The target is proteasome assembly chaperone 3 from Nitrososphaerota.

Target sequence: MSSSDHRTIAVETENRKFDVKILKYENAFFISISEGPSRLGGMIISIGSGPSPSSSEIIPTRQDSLFLKLISQKMASEIRGLCIVSLSVQHELGAGPSKVLIEKITEAIRS

Starting nanobody, numbered sequentially along the chain: QVQLVESGGGLVQPGRSLRLSCAASGYSISTKDMAWYRQAPGKQRELVASINPGGNPLYADSVKGRFTISRDNGKNTVYLQMNSLKPEDTAVYYCNVLFGDYWGQGTQVTVSS

Here is the predicted structure of the unmutated complex.
């Protein structure tokens, strides 16, 4: 069985290219998103086991903090557990790349 | 056909308040994450606030503590209460399903002396 505890996907949108690495645990995801060099950046953990998801910043960032909360809560709810997301980009995502990233990551997790 | 109609914008002085409304038709918002976005001239459209079906809100740091998103599923409507308005809040405000594809006309908010 190709048991993908580790998956890498590439996402290209609006002339930007993002590498996404997904580690899956029984109760959690760790997702890193990088543009250019493979680095960790702003980082948030969310808990999705319950009707009211919650988030805590591990590494605060002024850019894209709402995106990090949204995706980490969404993925934590999918697994009914924890999700850590790291984002390292050249400049802020904006609404377009945020949408495509969430869609592609969700698709990858559900396959 | 899905439609989202924003209203409640206007010209106000700094420090004042406005309440925006977003009436949805063609589908129910009750199971959707809903959001407010804004776009200032020459800038990218940015996400300002979101609210999930359970009523849990999230805010951009620039508006946290000043803006409140809420929903009334019975009226199929989403609101944005904007307090302590600043000139930097000047933009066209749009509502949508979170990361939705289709945009209405929006409602202009101008904060100026």
């Amino acid at each position: 069985m190709s048991s993908s505890d580790h998956r890498t996907i590439a996402v290209e949108t609006e002339n930007r290219k993002f590498d996404v690495k997904i580690l899956k645990y029984e109760n959690a995801f760790f997702i890193s998103i990088s543009e250019g060099p493979s680095r960790l950046g702003g980082m948030i953990i969310s808990i999705g086991s319950g009707p009211s998801p919650s988030s805590s910043e591990i590494i605060p960032t002024r850019q894209d903090s709402l995106f990090l909360k949204l995706i980490s809560q969404k993925m934590a709810s999918e697994i009914r557990g924890l999700c850590i997301v790291s984002l390292s980009v050249q400049h802020e995502l904006g609404a377009g790349p945020s949408k495509v990233l969430i869609e592609k990551i969700t698709e990858a997790i559900r396959s | 056909q899905v439609q989202l109609v924003e209203s409640g914008g206007g010209l106000v002085q700094p420090g004042r308040s406005l309440r925006l409304s977003c009436a949805a038709s063609g589908y129910s918002i009750s199971t959707k994450d809903m959001a407010w976005y804004r776009q200032a001239p020459g800038k990218q459209r940015e996400l300002v606030a979101s609210i999930n079906p359970g009523g849990n809100p999230l805010y951009a740091d620039s508006v946290k503590g000043r803006f409140t998103i809420s929903r009334d599923n019975g009226k199929n409507t989403v609101y944005l209460q904007m307090n302590s308005l600043k000139p930097e809040d000047t933009a066209v405000y749009y509502c949508n399903v979170l990361f939705g594809d289709y945009w209405g006309q929006g409602t202009q908010v101008t904060v100026s002396s």

However plausible they look, all structures and binding effects described here are computed, not measured.

Swapping in p.Leu58Phe/p.Leu98Asp is predicted to leave a much weaker binder than the starting design, our template. In the template, binder Leu58 in CDR2 rests against target Lys69, Leu70 and Gln73, while binder Leu98 in CDR3 meets the same Leu70. The variant cannot be placed reliably. Extra bulk at 58 or a charge beside a hydrophobic side chain could be responsible.

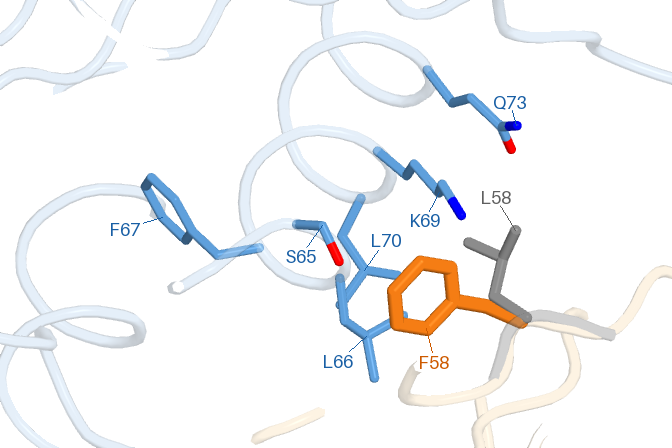
The p.Leu58Phe change laid onto the template's pose, with the old side chain gray, the new one orange, and target residues including Lys69, Leu70 and Gln73 blue. Each close-up shows one of several predicted models, with close polar atoms joined by dashes; some don't hold up in repeat predictions, and the text doesn't count them.

What p.Leu98Glu/p.Phe99Leu does is reduce predicted binding. Binder Phe99, also in CDR3, lies against target Leu70, Ser98, Lys99 and Ile102. The variant removes that ring and puts a carboxylate next door. No dependable pose emerges, and the two effects cannot be separated.

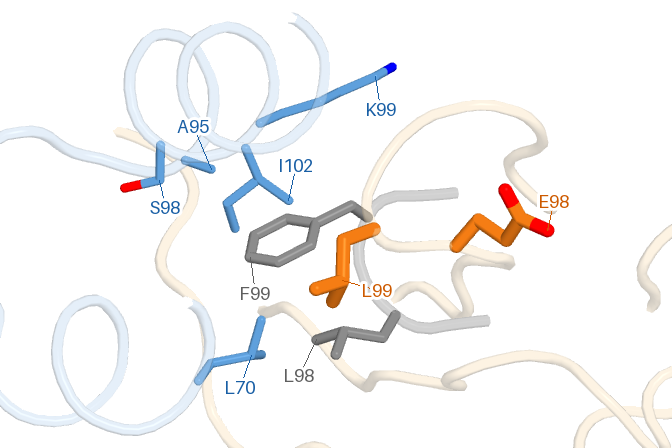
The p.Leu98Glu/p.Phe99Leu changes beside target Leu70, Lys99 and Ile102.

Against the target, the p.Phe99Tyr form is expected to perform on a par with the template. Tyrosine keeps the ring and touches the same target residues, so its hydroxyl appears to be tolerated without adding anything. The template keeps Phe99.

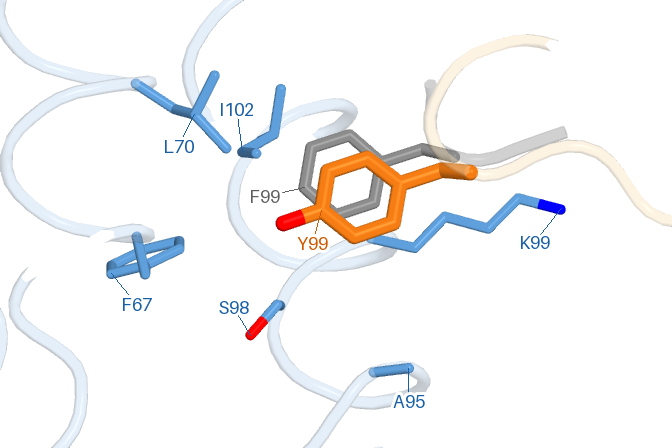
The p.Phe99Tyr change among target Leu70, Ser98, Lys99 and Ile102.

The binding prediction for p.Leu58Tyr/p.Leu98Thr is a large loss. Both binder leucines that meet target Leu70 are replaced, one by a bulky ring and the other by a small polar group. Either could spoil the hydrophobic fit, but the new contacts are too uncertain to tell.

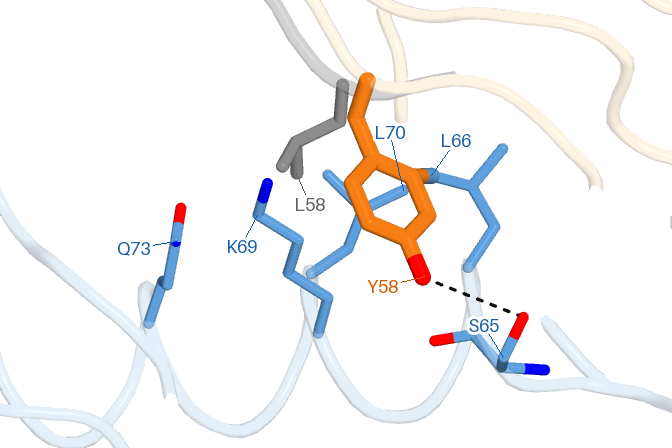
The p.Leu58Tyr change near target Lys69, Leu70 and Gln73.

Introducing p.Phe99Val/p.Asp101Leu is predicted to leave a far weaker binder. In the template, CDR3 Asp101 forms a salt bridge with target Lys99. Leucine cannot make that bridge, and valine offers less surface than the ring at 99. The variant finds no convincing position on the target.

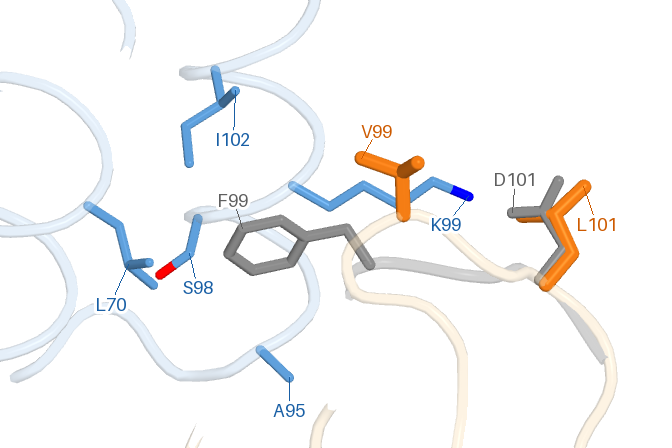
The p.Phe99Val/p.Asp101Leu changes laid onto the template's pose, with target Leu70, Lys99 and Ile102.

The computed effect of p.Asn52Ser/p.Leu98Glu is to reduce binding sharply. Binder Asn52 in CDR2 has no lasting target contact, so suspicion falls on the charge introduced beside target Leu70. With no reliable pose, however, an effect of serine on loop shape remains possible.

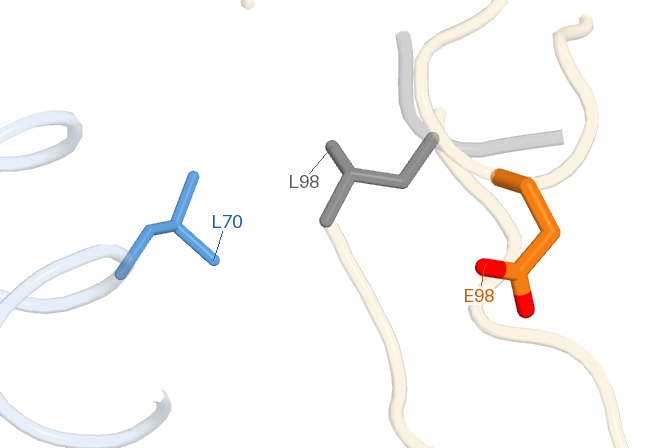
The p.Leu98Glu change laid onto the template's pose, beside target Leu70.

The p.Tyr59Phe/p.Leu98Phe form is predicted to perform far worse than the template. Binder Tyr59 in CDR2 only grazes target Leu66, whereas binder Leu98 sits against target Leu70. The variant's placement is uncertain, but shape may matter at 98 as well as hydrophobicity.

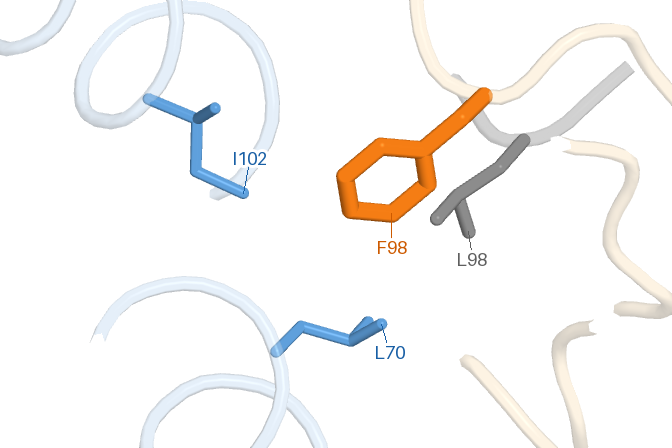
The p.Leu98Phe change next to target Leu70.

For p.Tyr59Ile, the prediction is essentially no change in binding. Isoleucine brushes target Leu66 just as lightly. Elsewhere, binder Tyr37 and Arg45 pick up contacts with target Ala95, and binder Asn56 hydrogen-bonds to target Gln73, yet these bring no net benefit. The template keeps Tyr59.

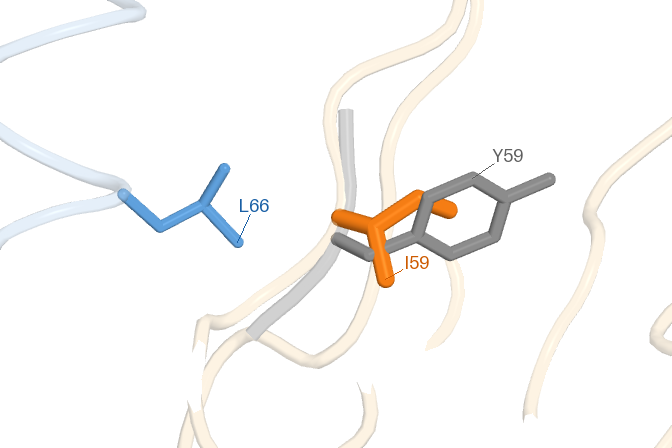
The p.Tyr59Ile change near target Leu66.

Swapping in p.Leu58Arg is expected to leave a much weaker binder. The leucine's contacts with target Lys69, Leu70 and Gln73 give way to no well-defined pose. As a lone change, this shows that position 58 is sensitive in itself. A long, positive side chain probably fits poorly against a leucine and a lysine.

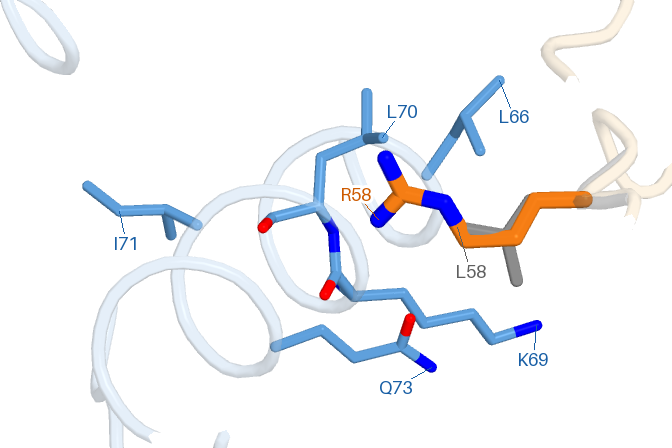
The p.Leu58Arg change laid onto the template's pose, with target Lys69, Leu70 and Gln73.

What p.Asn56Arg does is boost predicted binding greatly. In CDR2, binder Asn56 hardly reaches target Pro53 and Gln73. Arginine lies along target Ser52 and Pro53 and hydrogen-bonds to both the Pro53 backbone and Gln73, so its length and donor groups seem to bridge a gap that asparagine leaves mostly open. In the framework, binder Tyr37 now meets target Ala95, and binder Gln44 engages target Glu92 and Gly94, although binder Leu58 loses touch with target Lys69. This variant becomes the template.

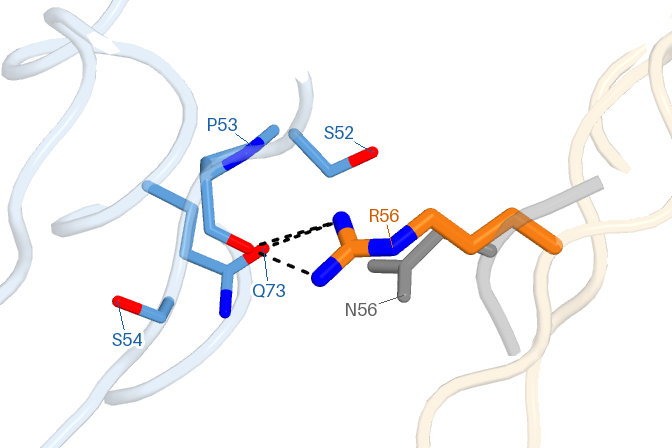
The p.Asn56Arg change with target Ser52, Pro53 and Gln73.

The p.Leu98Ile form is modelled as performing about as well as the new template. Both isomers contact target Leu70, which suggests that a medium-sized aliphatic side chain suffices here wherever it branches. The template keeps Leu98.

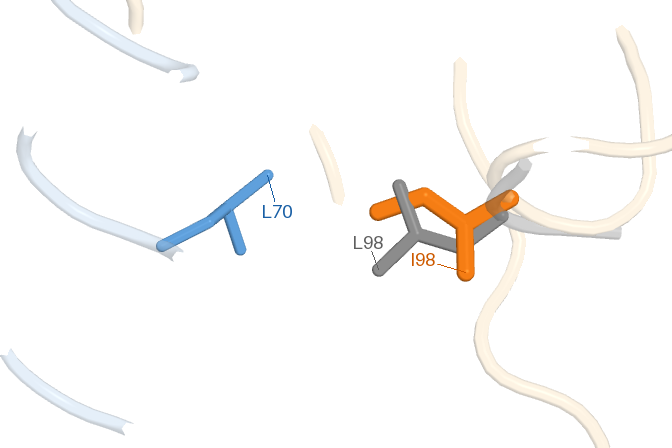
The p.Leu98Ile change beside target Leu70.

The binding prediction for p.Leu58Ile is a large loss. Binder Leu58 fits against target Leu70 and Gln73, while the isoleucine variant has no trustworthy pose. Size and hydrophobicity are conserved, so this position appears to depend on leucine's particular shape.

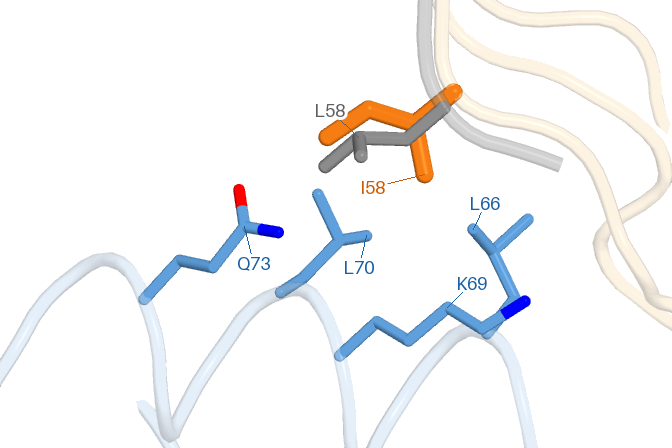
The p.Leu58Ile change near target Lys69, Leu70 and Gln73.

Introducing p.Phe99Val alone is predicted to leave a far weaker binder. The ring's contacts with target Ser98, Lys99 and Ile102 disappear, and valine touches only target Glu103. Binder Gln44 also lets go of target Glu92, and binder Tyr59 loses a backbone hydrogen bond with target Lys69. New contacts, including a salt bridge from binder Asp33 to target Lys74, evidently do not compensate.

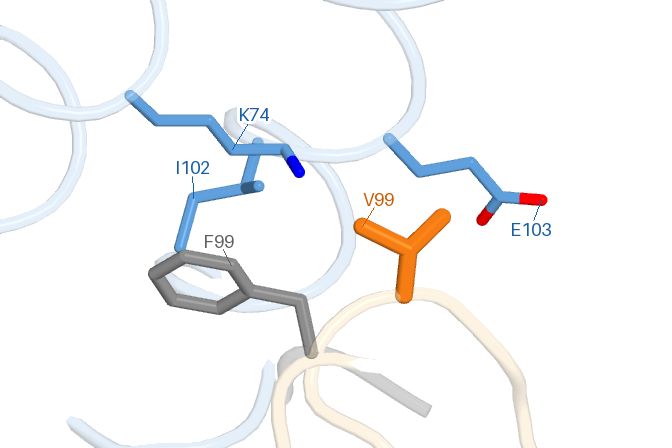
The p.Phe99Val change with target Lys74, Ile102 and Glu103, the old binder laid onto the new pose.

The computed effect of p.Leu98Ile/p.Phe99Glu is to strengthen binding. The pose shifts, and binder Ile98 reaches target Lys74 and Ile102 as well as Leu70. Binder Glu99 forms a salt bridge with target Lys74, makes a backbone hydrogen bond with target Lys99, and lies against target Ile102 and Glu103. Binder Asp33 in CDR1 also pairs with Lys74, binder Tyr37 meets target Lys99, and binder Leu58 regains target Lys69, while binder Gln44 loses its hold on target Glu92 and Gly94.

Isoleucine alone is neutral, and the Asp33 bridge also appears with valine at 99. The glutamate's own contacts are therefore the likely source of the gain, though they may need Ile98 alongside. Both changes join Arg56 in the template.

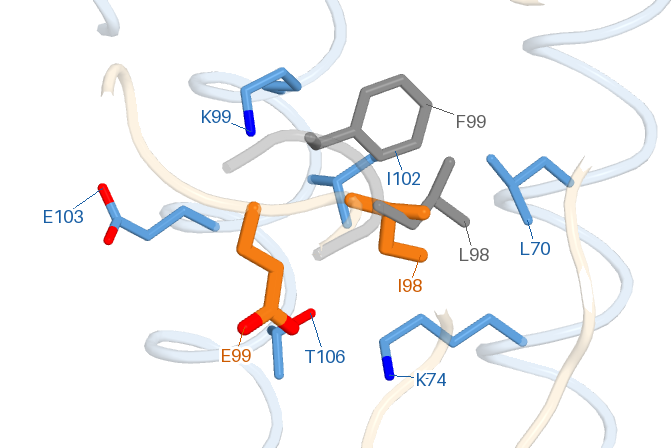
The p.Leu98Ile/p.Phe99Glu changes with target Leu70, Lys74, Lys99 and Ile102, the old binder laid onto the new pose.

Against the target, the p.Asp101Pro form is expected to match the template. In the shifted pose, binder Asp101 only skims target Lys99 and Val100, so there is probably little to lose. Proline makes no lasting contact, binder Gly100 gains a backbone hydrogen bond with target Lys99, and the change is not kept.

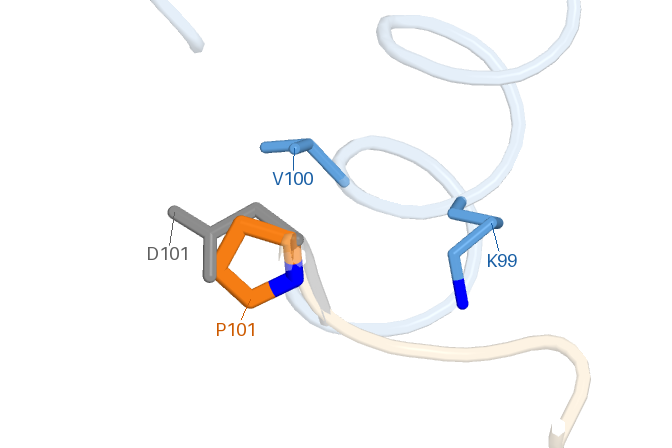
The p.Asp101Pro change near target Lys99 and Val100.

For p.Val97Tyr/p.Gly100Asp, the prediction is a loss of binding. Both CDR3 positions make backbone hydrogen bonds with target Lys99 before and after. Between them, binder Glu99 trades its own bond with Lys99 for one with target Thr106. These contacts do not clearly explain the loss, though larger side chains might strain the loop.

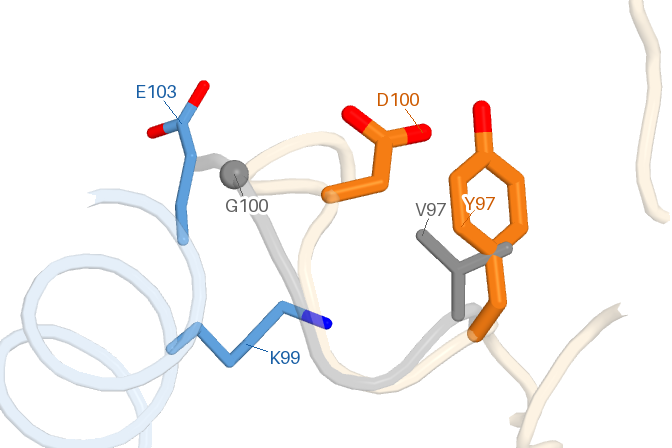
The p.Val97Tyr/p.Gly100Asp changes beside target Lys99 and Glu103.

Swapping in p.Ile98Tyr is predicted to leave a much weaker binder. Binder Ile98 nestles among target Leu70, Lys74 and Ile102, whereas the tyrosine variant cannot be positioned with confidence. The ring is probably too large for this space, in keeping with the variant that carries phenylalanine here.

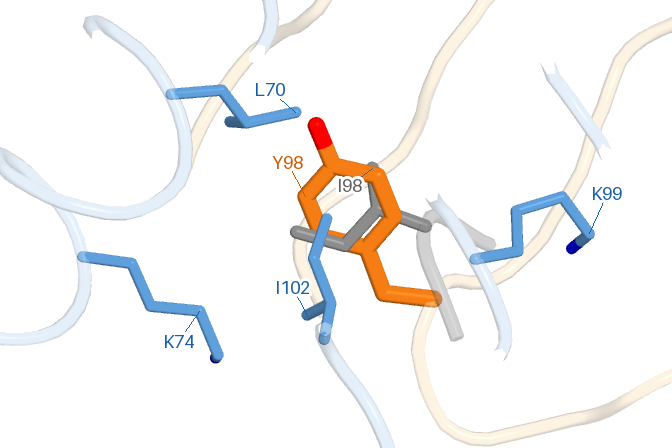
The p.Ile98Tyr change laid onto the template's pose, with target Leu70, Lys74 and Ile102.

The best design overall is p.Asn56Arg/p.Leu98Ile/p.Phe99Glu, which has a confidently modelled interface and is predicted to bind far better than the starting nanobody.

Final sequence: QVQLVESGGGLVQPGRSLRLSCAASGYSISTKDMAWYRQAPGKQRELVASINPGGRPLYADSVKGRFTISRDNGKNTVYLQMNSLKPEDTAVYYCNVIEGDYWGQGTQVTVSS

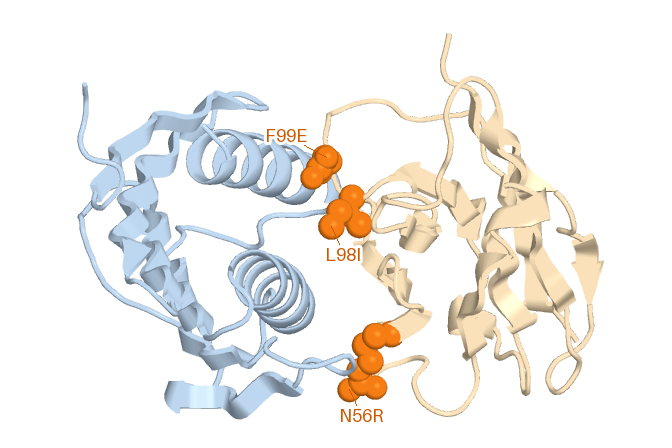
The whole final complex, with the target pale blue, the binder pale orange, and the p.Asn56Arg/p.Leu98Ile/p.Phe99Glu side chains as orange spheres.

The predictions favor a binder that covers the helical patch around target Leu70 with well-fitted aliphatic side chains: leucine specifically at binder position 58, and leucine or isoleucine at 98. Beside this patch, they favor binder Glu99, which joins binder Asp33 in pairing with target Lys74, although an aromatic ring at 99 serves in the earlier pose. Arginine at 56 brings a large predicted gain, even though its contacts are not among the main ones in the final pose. Backbone hydrogen bonds from binder positions 97, 99 and 100 hold target Lys99. In the binder's framework, Leu47 covers target Leu66, and Tyr37, Arg45 and Trp103 gather around target Ala95.

Binder positions 59 and 101 tolerate the single changes tried. The predictions argue against replacing Leu58, even with its isomer, against valine at 99, and against an aromatic ring at 98. Acidic or small polar residues at 98 and larger residues at 97 and 100 also look best avoided, although that evidence comes only from paired changes.